Interviewer: The starting design is an 89-residue minibinder against ribosome maturation factor RimM from Armatimonadota.

Target: MTLDQTENTKTAEDFSVMAAQIAGAHGVSGNLRLRLIGANPEVTARTFQPGQIVVLRKEGDDAGRQLTVQSVRKQSQPKGAWIARFKEVNDRNEAEALFGHAIFIRETERPSLPEGEFYVDQLIGLSIVTDAGRALGKLTDVLNTPANDVYVTDKNALIPAVSEFVLSVDVPGGVITVRDVPGLLD

Starting design: SEKEKEFKEIAKEYEKLEKEKEEIYLKELKTVVKVAKQILYIKENGLEDDEKAREKLEEFEKKAEIYQDAIADLEKDLDFLEDLLEDLE

The two are predicted to dock like this:
Amino acid sequence: MTLDQTENTKTAEDFSVMAAQIAGAHGVSGNLRLRLIGANPEVTARTFQPGQIVVLRKEGDDAGRQLTVQSVRKQSQPKGAWIARFKEVNDRNEAEALFGHAIFIRETERPSLPEGEFYVDQLIGLSIVTDAGRALGKLTDVLNTPANDVYVTDKNALIPAVSEFVLSVDVPGGVITVRDVPGLLD
Amino acid sequence: SEKEKEFKEIAKEYEKLEKEKEEIYLKELKTVVKVAKQILYIKENGLEDDEKAREKLEEFEKKAEIYQDAIADLEKDLDFLEDLLEDLE
Repeated sequence: MTLDQTENTKTAEDFSVMAAQIAGAHGVSGNLRLRLIGANPEVTARTFQPGQIVVLRKEGDDAGRQLTVQSVRKQSQPKGAWIARFKEVNDRNEAEALFGHAIFIRETERPSLPEGEFYVDQLIGLSIVTDAGRALGKLTDVLNTPANDVYVTDKNALIPAVSEFVLSVDVPGGVITVRDVPGLLD
Repeated sequence: SEKEKEFKEIAKEYEKLEKEKEEIYLKELKTVVKVAKQILYIKENGLEDDEKAREKLEEFEKKAEIYQDAIADLEKDLDFLEDLLEDLE
């Protein structure tokens, strides 16, 4: 008797990109308040299209619940929240059960960014070096400001994401190259 | 020739504006670093509701925006001069 031991390696879940976190229920009909992931919430919001399938799961879980997007909208108030509706979530109790979950989309469903723009998760962990070869550490955070984003490294370097200063971003190569400006990058 | 003189005068103006743009880029970079430092200072010290800390942040942010606008204006002027230089060749 031959035991057939075939290793079935499942591809990493296609829904691997976190696009939003559930911040709570909104109203009584199953609407959800979202915290959108990314440097530009308007760009992230365009990811969500009516009829799109997404997966809701907690960070670190391999599996989750598939839901169908009905709408994602911004409230018209000055500090308006992002509000989502899903076909399968139709009352407040269902919505409250989803607190602490995140919304994951397929990598292929990310909006195309203009050349020279990147998602934050693409940048985390890249090495930042100057064009003179000086190492500034690995990118750990991106601070959003009205004027410019700022890269923060594990060596506490603060790198303004200004187009003439950031010379290249090589995501496959794992390196961001910036101008070496004495006195600025202390 | 007359074209050569005009080309040289425009190229000299182009170089002047490029130098001015570079100086303003340095000021912008320094200001954006101040913005980032103020953001981190506010976070680390729980000063999100402190009016003085927020006003300082806003002051730096407005300054950075002014430099960005000046750079954008200079880039338009540089593009115009580049077109003139191409027409003379």

How does it sit?

Designer: The structures and binding outcomes here are all computed predictions, with no experimental measurement behind them. Helix 1 of the binder does most of the touching. Its L29, V32, V33, A36 and L40 lie along a nonpolar surface formed by target L143, V150, L158, P160, V162, F165 and L184. Binder Y25 rests on target V162 and E164, and binder E22 forms a salt bridge with target R179. From helix 2, E61 and Q68 reach the target loop spanning P146 to N148.

Interviewer: What does A64→N do in the binder?

Designer: The modelled interface is about as good as before, so the starting design stays. On helix 2, alanine and asparagine alike only graze target A147. Binder L29 loses its contact with target V162, at no clear cost.

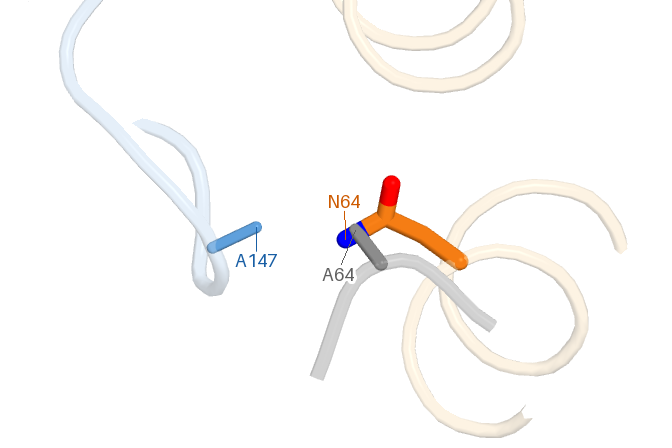
A64→N beside target A147, with the old side chain gray, the new one orange and the target blue. Here and below, any dashes link polar atoms that lie close in one sampled model; a bond that most other predictions lack is treated as absent in the text.

Interviewer: How does V33→I + A36→L fare?

Designer: It is a far poorer predicted binder, with no reliable placement on the target. Binder V33 sits against target L158 and P160, and binder A36 against target V150 and L158. Larger side chains may crowd this close fit, though neither change is isolated.

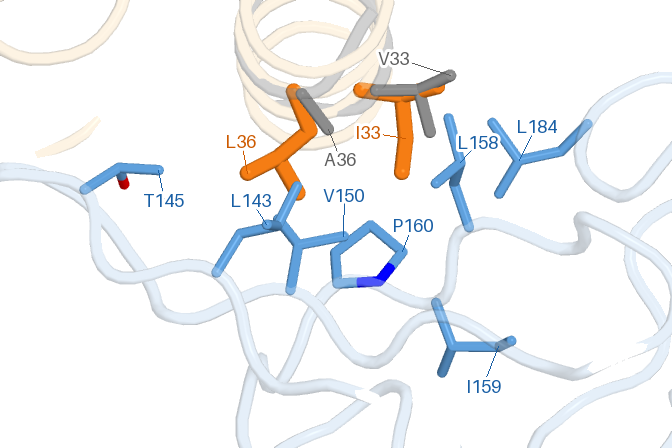
V33→I + A36→L, overlaid on the earlier pose near target V150, L158 and P160.

Interviewer: And L40→Y?

Designer: The calculation disfavors it. The leucine lies on the target's strand residues L143 and L158, whereas the tyrosine candidate has no dependable pose. A bulky ring with a polar tip may fit that patch poorly.

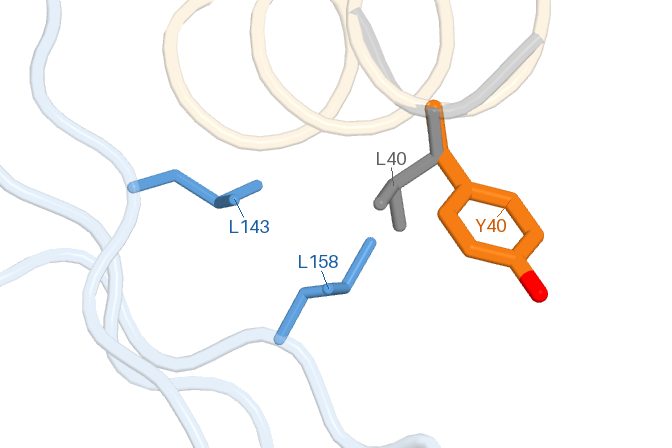
L40→Y, overlaid on the earlier pose beside target L143 and L158.

Interviewer: What about L29→F?

Designer: Predicted binding is essentially unchanged, and leucine stays. Phenylalanine keeps target P160, F165 and L184 and trades V162 for L185, while binder L26 gains contact with target F165. These nonpolar gains and losses seem to balance.

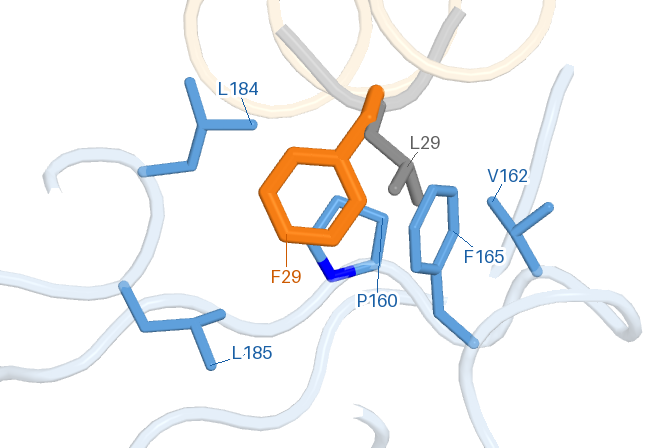
L29→F among target P160, V162, F165, L184 and L185.

Interviewer: What happens with E22→Q + E61→R?

Designer: The modelled interface deteriorates, and the binder's position becomes uncertain. Neutral glutamine cannot keep the salt bridge to target R179, and arginine reverses the charge of a residue resting on target P146. Either could be responsible.

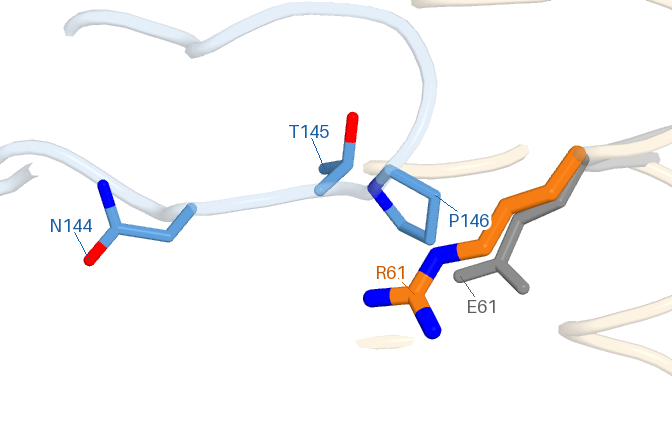
E61→R, overlaid on the earlier pose near target N144, T145 and P146.

Interviewer: And L29→R?

Designer: It is strongly disfavored by the calculation, which finds no convincing pose. The leucine sits among target P160, V162, F165 and L184. Burying a charge in such oily surroundings is probably costly, whereas the nonpolar phenylalanine is tolerated in this design.

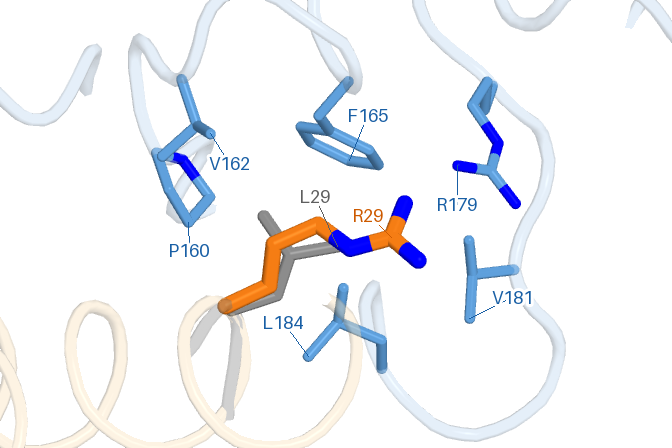
L29→R, overlaid on the earlier pose among target P160, V162, F165 and L184.

Interviewer: How does V32→I fare?

Designer: The modelled interface improves, making this the best design so far. Isoleucine keeps valine's contact with target P160 and also reaches target N148. The extra carbon plausibly fills spare room while keeping the position nonpolar.

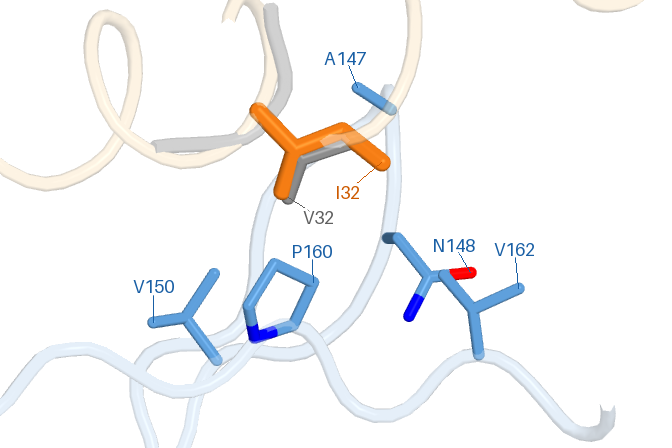
V32→I near target N148, V150 and P160.

Interviewer: With I32 carried forward, what does Y25→F do?

Designer: It gives a better predicted binder and is kept too. In the I32 design, the tyrosine touches target V162, E164, F165 and R179 and hydrogen-bonds to the F165 backbone. Phenylalanine gives up that bond and the R179 contact but retains the rest, and binder L26 now meets target V181. Perhaps the ring settles better without its hydroxyl. An interface hydrogen bond does not always repay the cost of taking a polar group out of water.

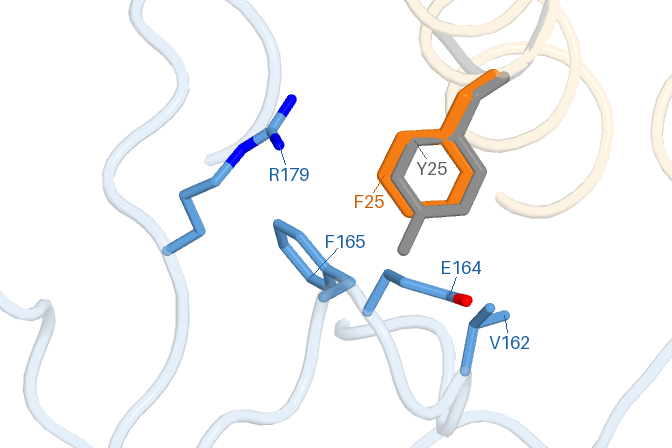
Y25→F beside target V162, E164, F165 and R179.

Interviewer: What about L40→P?

Designer: That candidate is a poorer predicted binder than the best design so far. Leucine covers target L143 and L158, while proline merely brushes L143. Proline also lacks the backbone hydrogen used in helical bonding, so it may disturb helix 1.

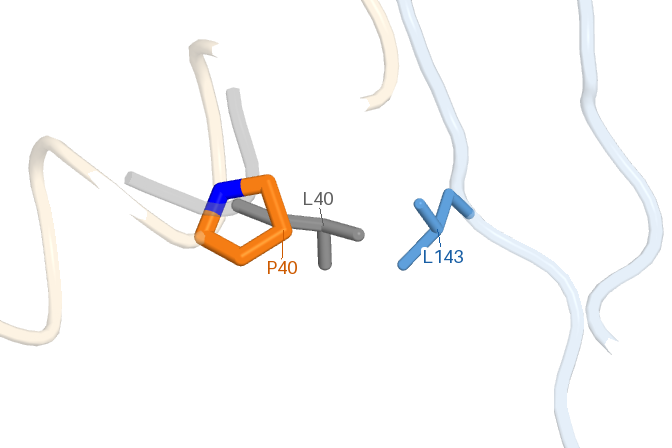
L40→P beside target L143, with the earlier binder overlaid on the new pose.

Interviewer: And E22→Y + E75→F?

Designer: The modelled interface deteriorates sharply, leaving no trustworthy pose. Binder E75, on helix 2, lies near the likewise negative target E164, so replacing it could ease repulsion. But tyrosine at 22 cannot form the salt bridge to target R179. That loss or the added bulk may outweigh any relief.

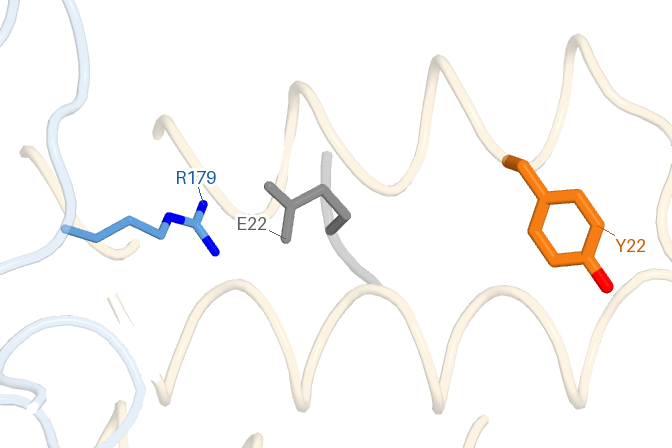
E22→Y, overlaid on the earlier pose beside target R179.

Interviewer: What comes of E22→V + E61→L?

Designer: This is a much poorer predicted binder, and it cannot be placed with confidence. Nonpolar side chains replace the glutamates that meet target R179 and P146. Every candidate lacking binder E22 has done worse, which suggests that its salt bridge matters, although each carries a second change.

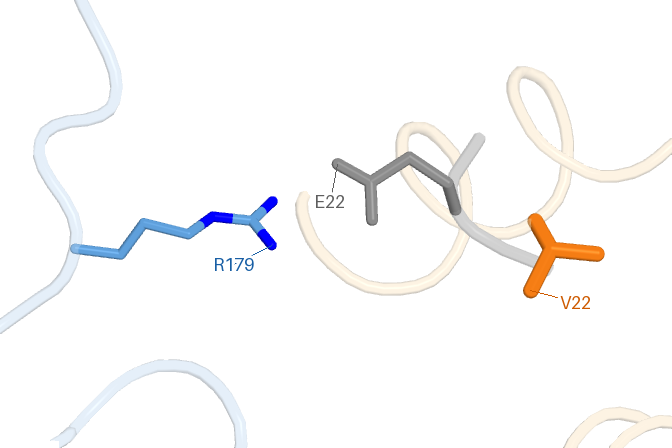
E22→V, overlaid on the earlier pose beside target R179.

Interviewer: How about F25→N + I39→T?

Designer: The calculation disfavors the pair. The ring at 25 lies across target V162, E164 and F165, but asparagine only skims E164. Threonine at 39 keeps little of isoleucine's contact with target T145. Binder E22 and L26 also lose target R179 and V181, respectively. The smaller, more polar side chains seem to loosen the helix's fit.

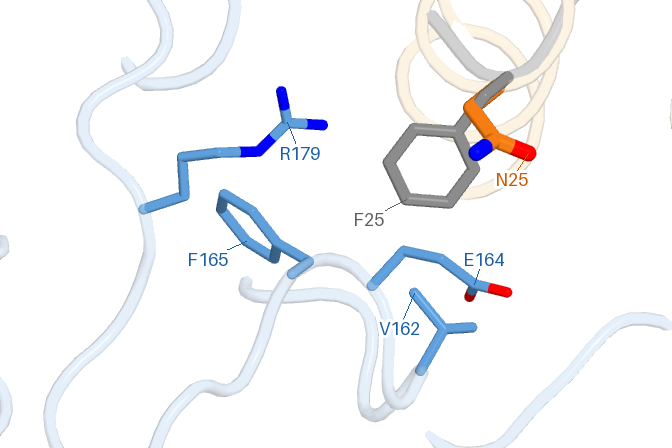
F25→N near target V162, E164, F165 and R179.

Interviewer: What does I32→E do?

Designer: The modelled interface deteriorates. Glutamate still touches target N148 and P160, adds A147 and hydrogen-bonds to N148, while binder Q68 loses its bond to the target A147 backbone. The added contacts do not explain the result, which may reflect the cost of partly burying a charge beside target P160.

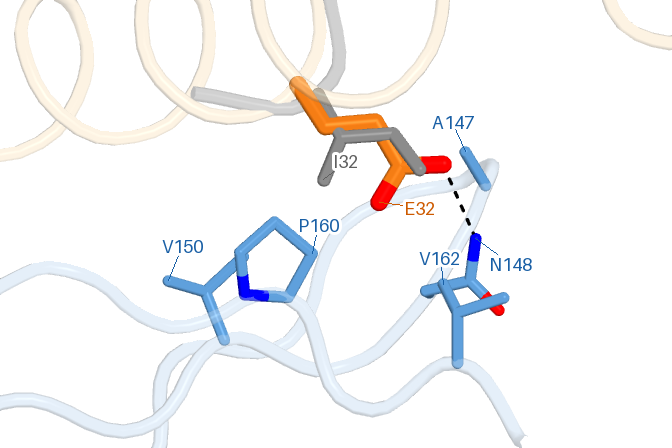
I32→E near target A147, N148 and P160.

Interviewer: And E28→R + V35→I?

Designer: The calculation favors this candidate, and it becomes the best design so far. Binder E28 has no consistent partner on the target, but the longer arginine hydrogen-bonds to target N148. Isoleucine at 35 rests on target T145, as valine does. Binder Q68 loses its bond to the target A147 backbone, and binder E75 is no longer close to target E164. The new bond, the larger nonpolar side chain and reduced repulsion could all contribute, so neither change gets sole credit.

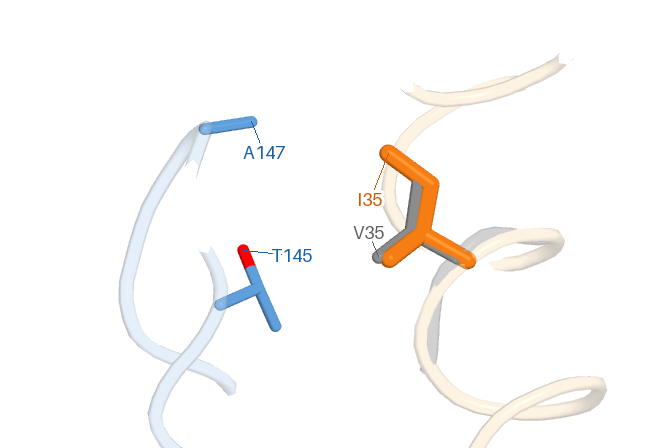
V35→I beside target T145 and A147.

Interviewer: Building on that, how does L40→A + A64→T fare?

Designer: It is a poorer predicted binder. Alanine at 40 no longer reaches target L143 and L158, while threonine at 64 makes fuller contact with target A147. The gain at the loop apparently fails to offset the loss on the strands.

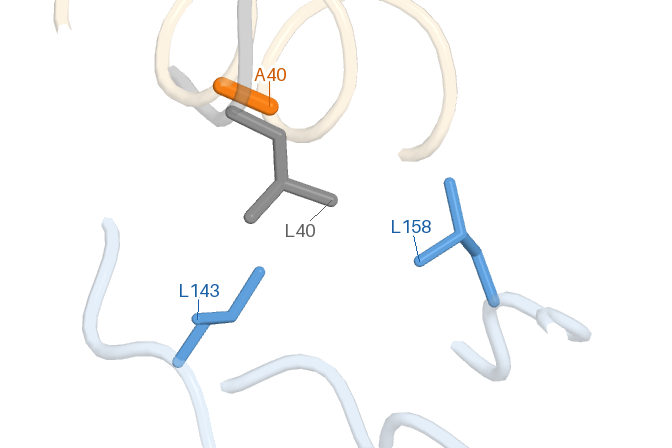
L40→A beside target L143 and L158.

Interviewer: What about A36→P + E61→Q?

Designer: The calculation heavily disfavors it and gives no reliable pose. Binder A36 sits within helix 1 against target V150 and L158, where proline could kink the backbone. That seems the likelier cause, but the glutamine, replacing a residue that touches target P146, may contribute.

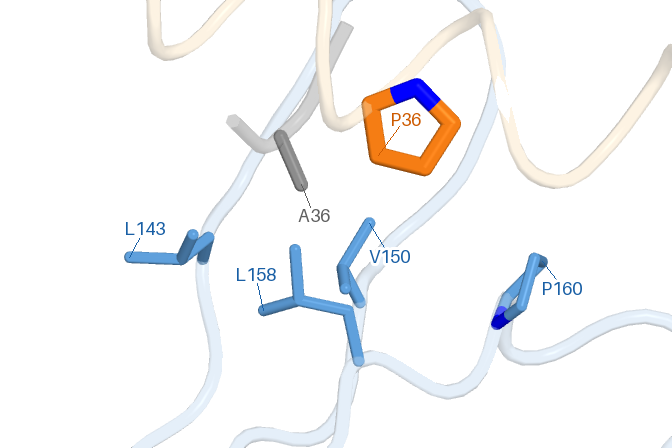
A36→P, overlaid on the earlier pose near target V150 and L158.

Interviewer: What does L29→F do in the best design so far?

Designer: This time the modelled interface deteriorates. Phenylalanine again keeps target P160, F165 and L184 and loses V162, but now without gaining L185. Binder I32 picks up target A147, yet binder L26, V33 and L40 lose target V181, L184 and L158, respectively. The ring may shift a helix that now fits more closely, so a change that is neutral in one design can be costly in another.

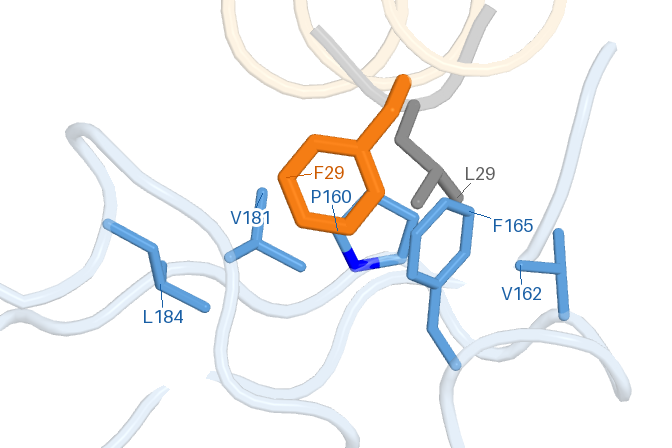
L29→F among target P160, V162, F165, V181 and L184.

Interviewer: Which design is best overall?

Designer: The one carrying Y25→F + E28→R + V32→I + V35→I. It is a far better predicted binder than the start, with a confidently modelled interface.

Final design: SEKEKEFKEIAKEYEKLEKEKEEIFLKRLKTIVKIAKQILYIKENGLEDDEKAREKLEEFEKKAEIYQDAIADLEKDLDFLEDLLEDLE

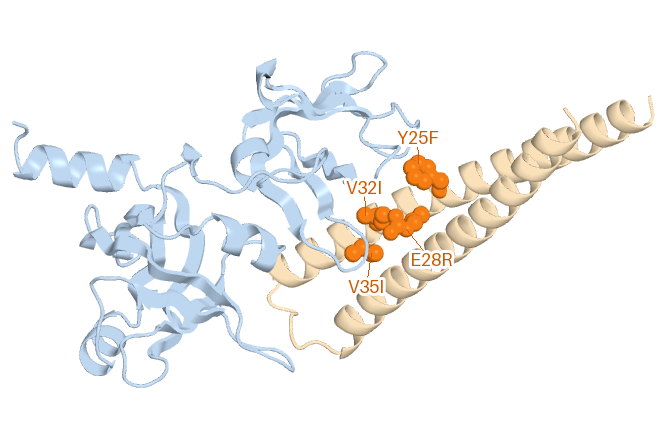
The whole final complex, with the target pale blue, the binder pale orange and the side chains that differ from the start as orange spheres.

Interviewer: What does this target want from a binder?

Designer: The predictions favor a helix with a closely fitted nonpolar face. That means phenylalanine at 25 against target V162, E164 and F165, leucine at 29 among target P160, V162, F165 and L184, isoleucine at 32 against target N148 and P160, and leucine at 40 on target L143 and L158.

On the less certain evidence of paired changes, they also favor compact V33 and A36 over target L158, isoleucines at 35 and 39 on target T145, glutamate at 22 for target R179 and arginine at 28 for target N148.

They disfavor charge at 29 or 32, proline in the binding helix, extra bulk at 33 and 36 together, and a ring at 40 or, in the final design, at 29. Shrinking the side chains at 25 and 39, or at 40, also goes with poorer predicted binding.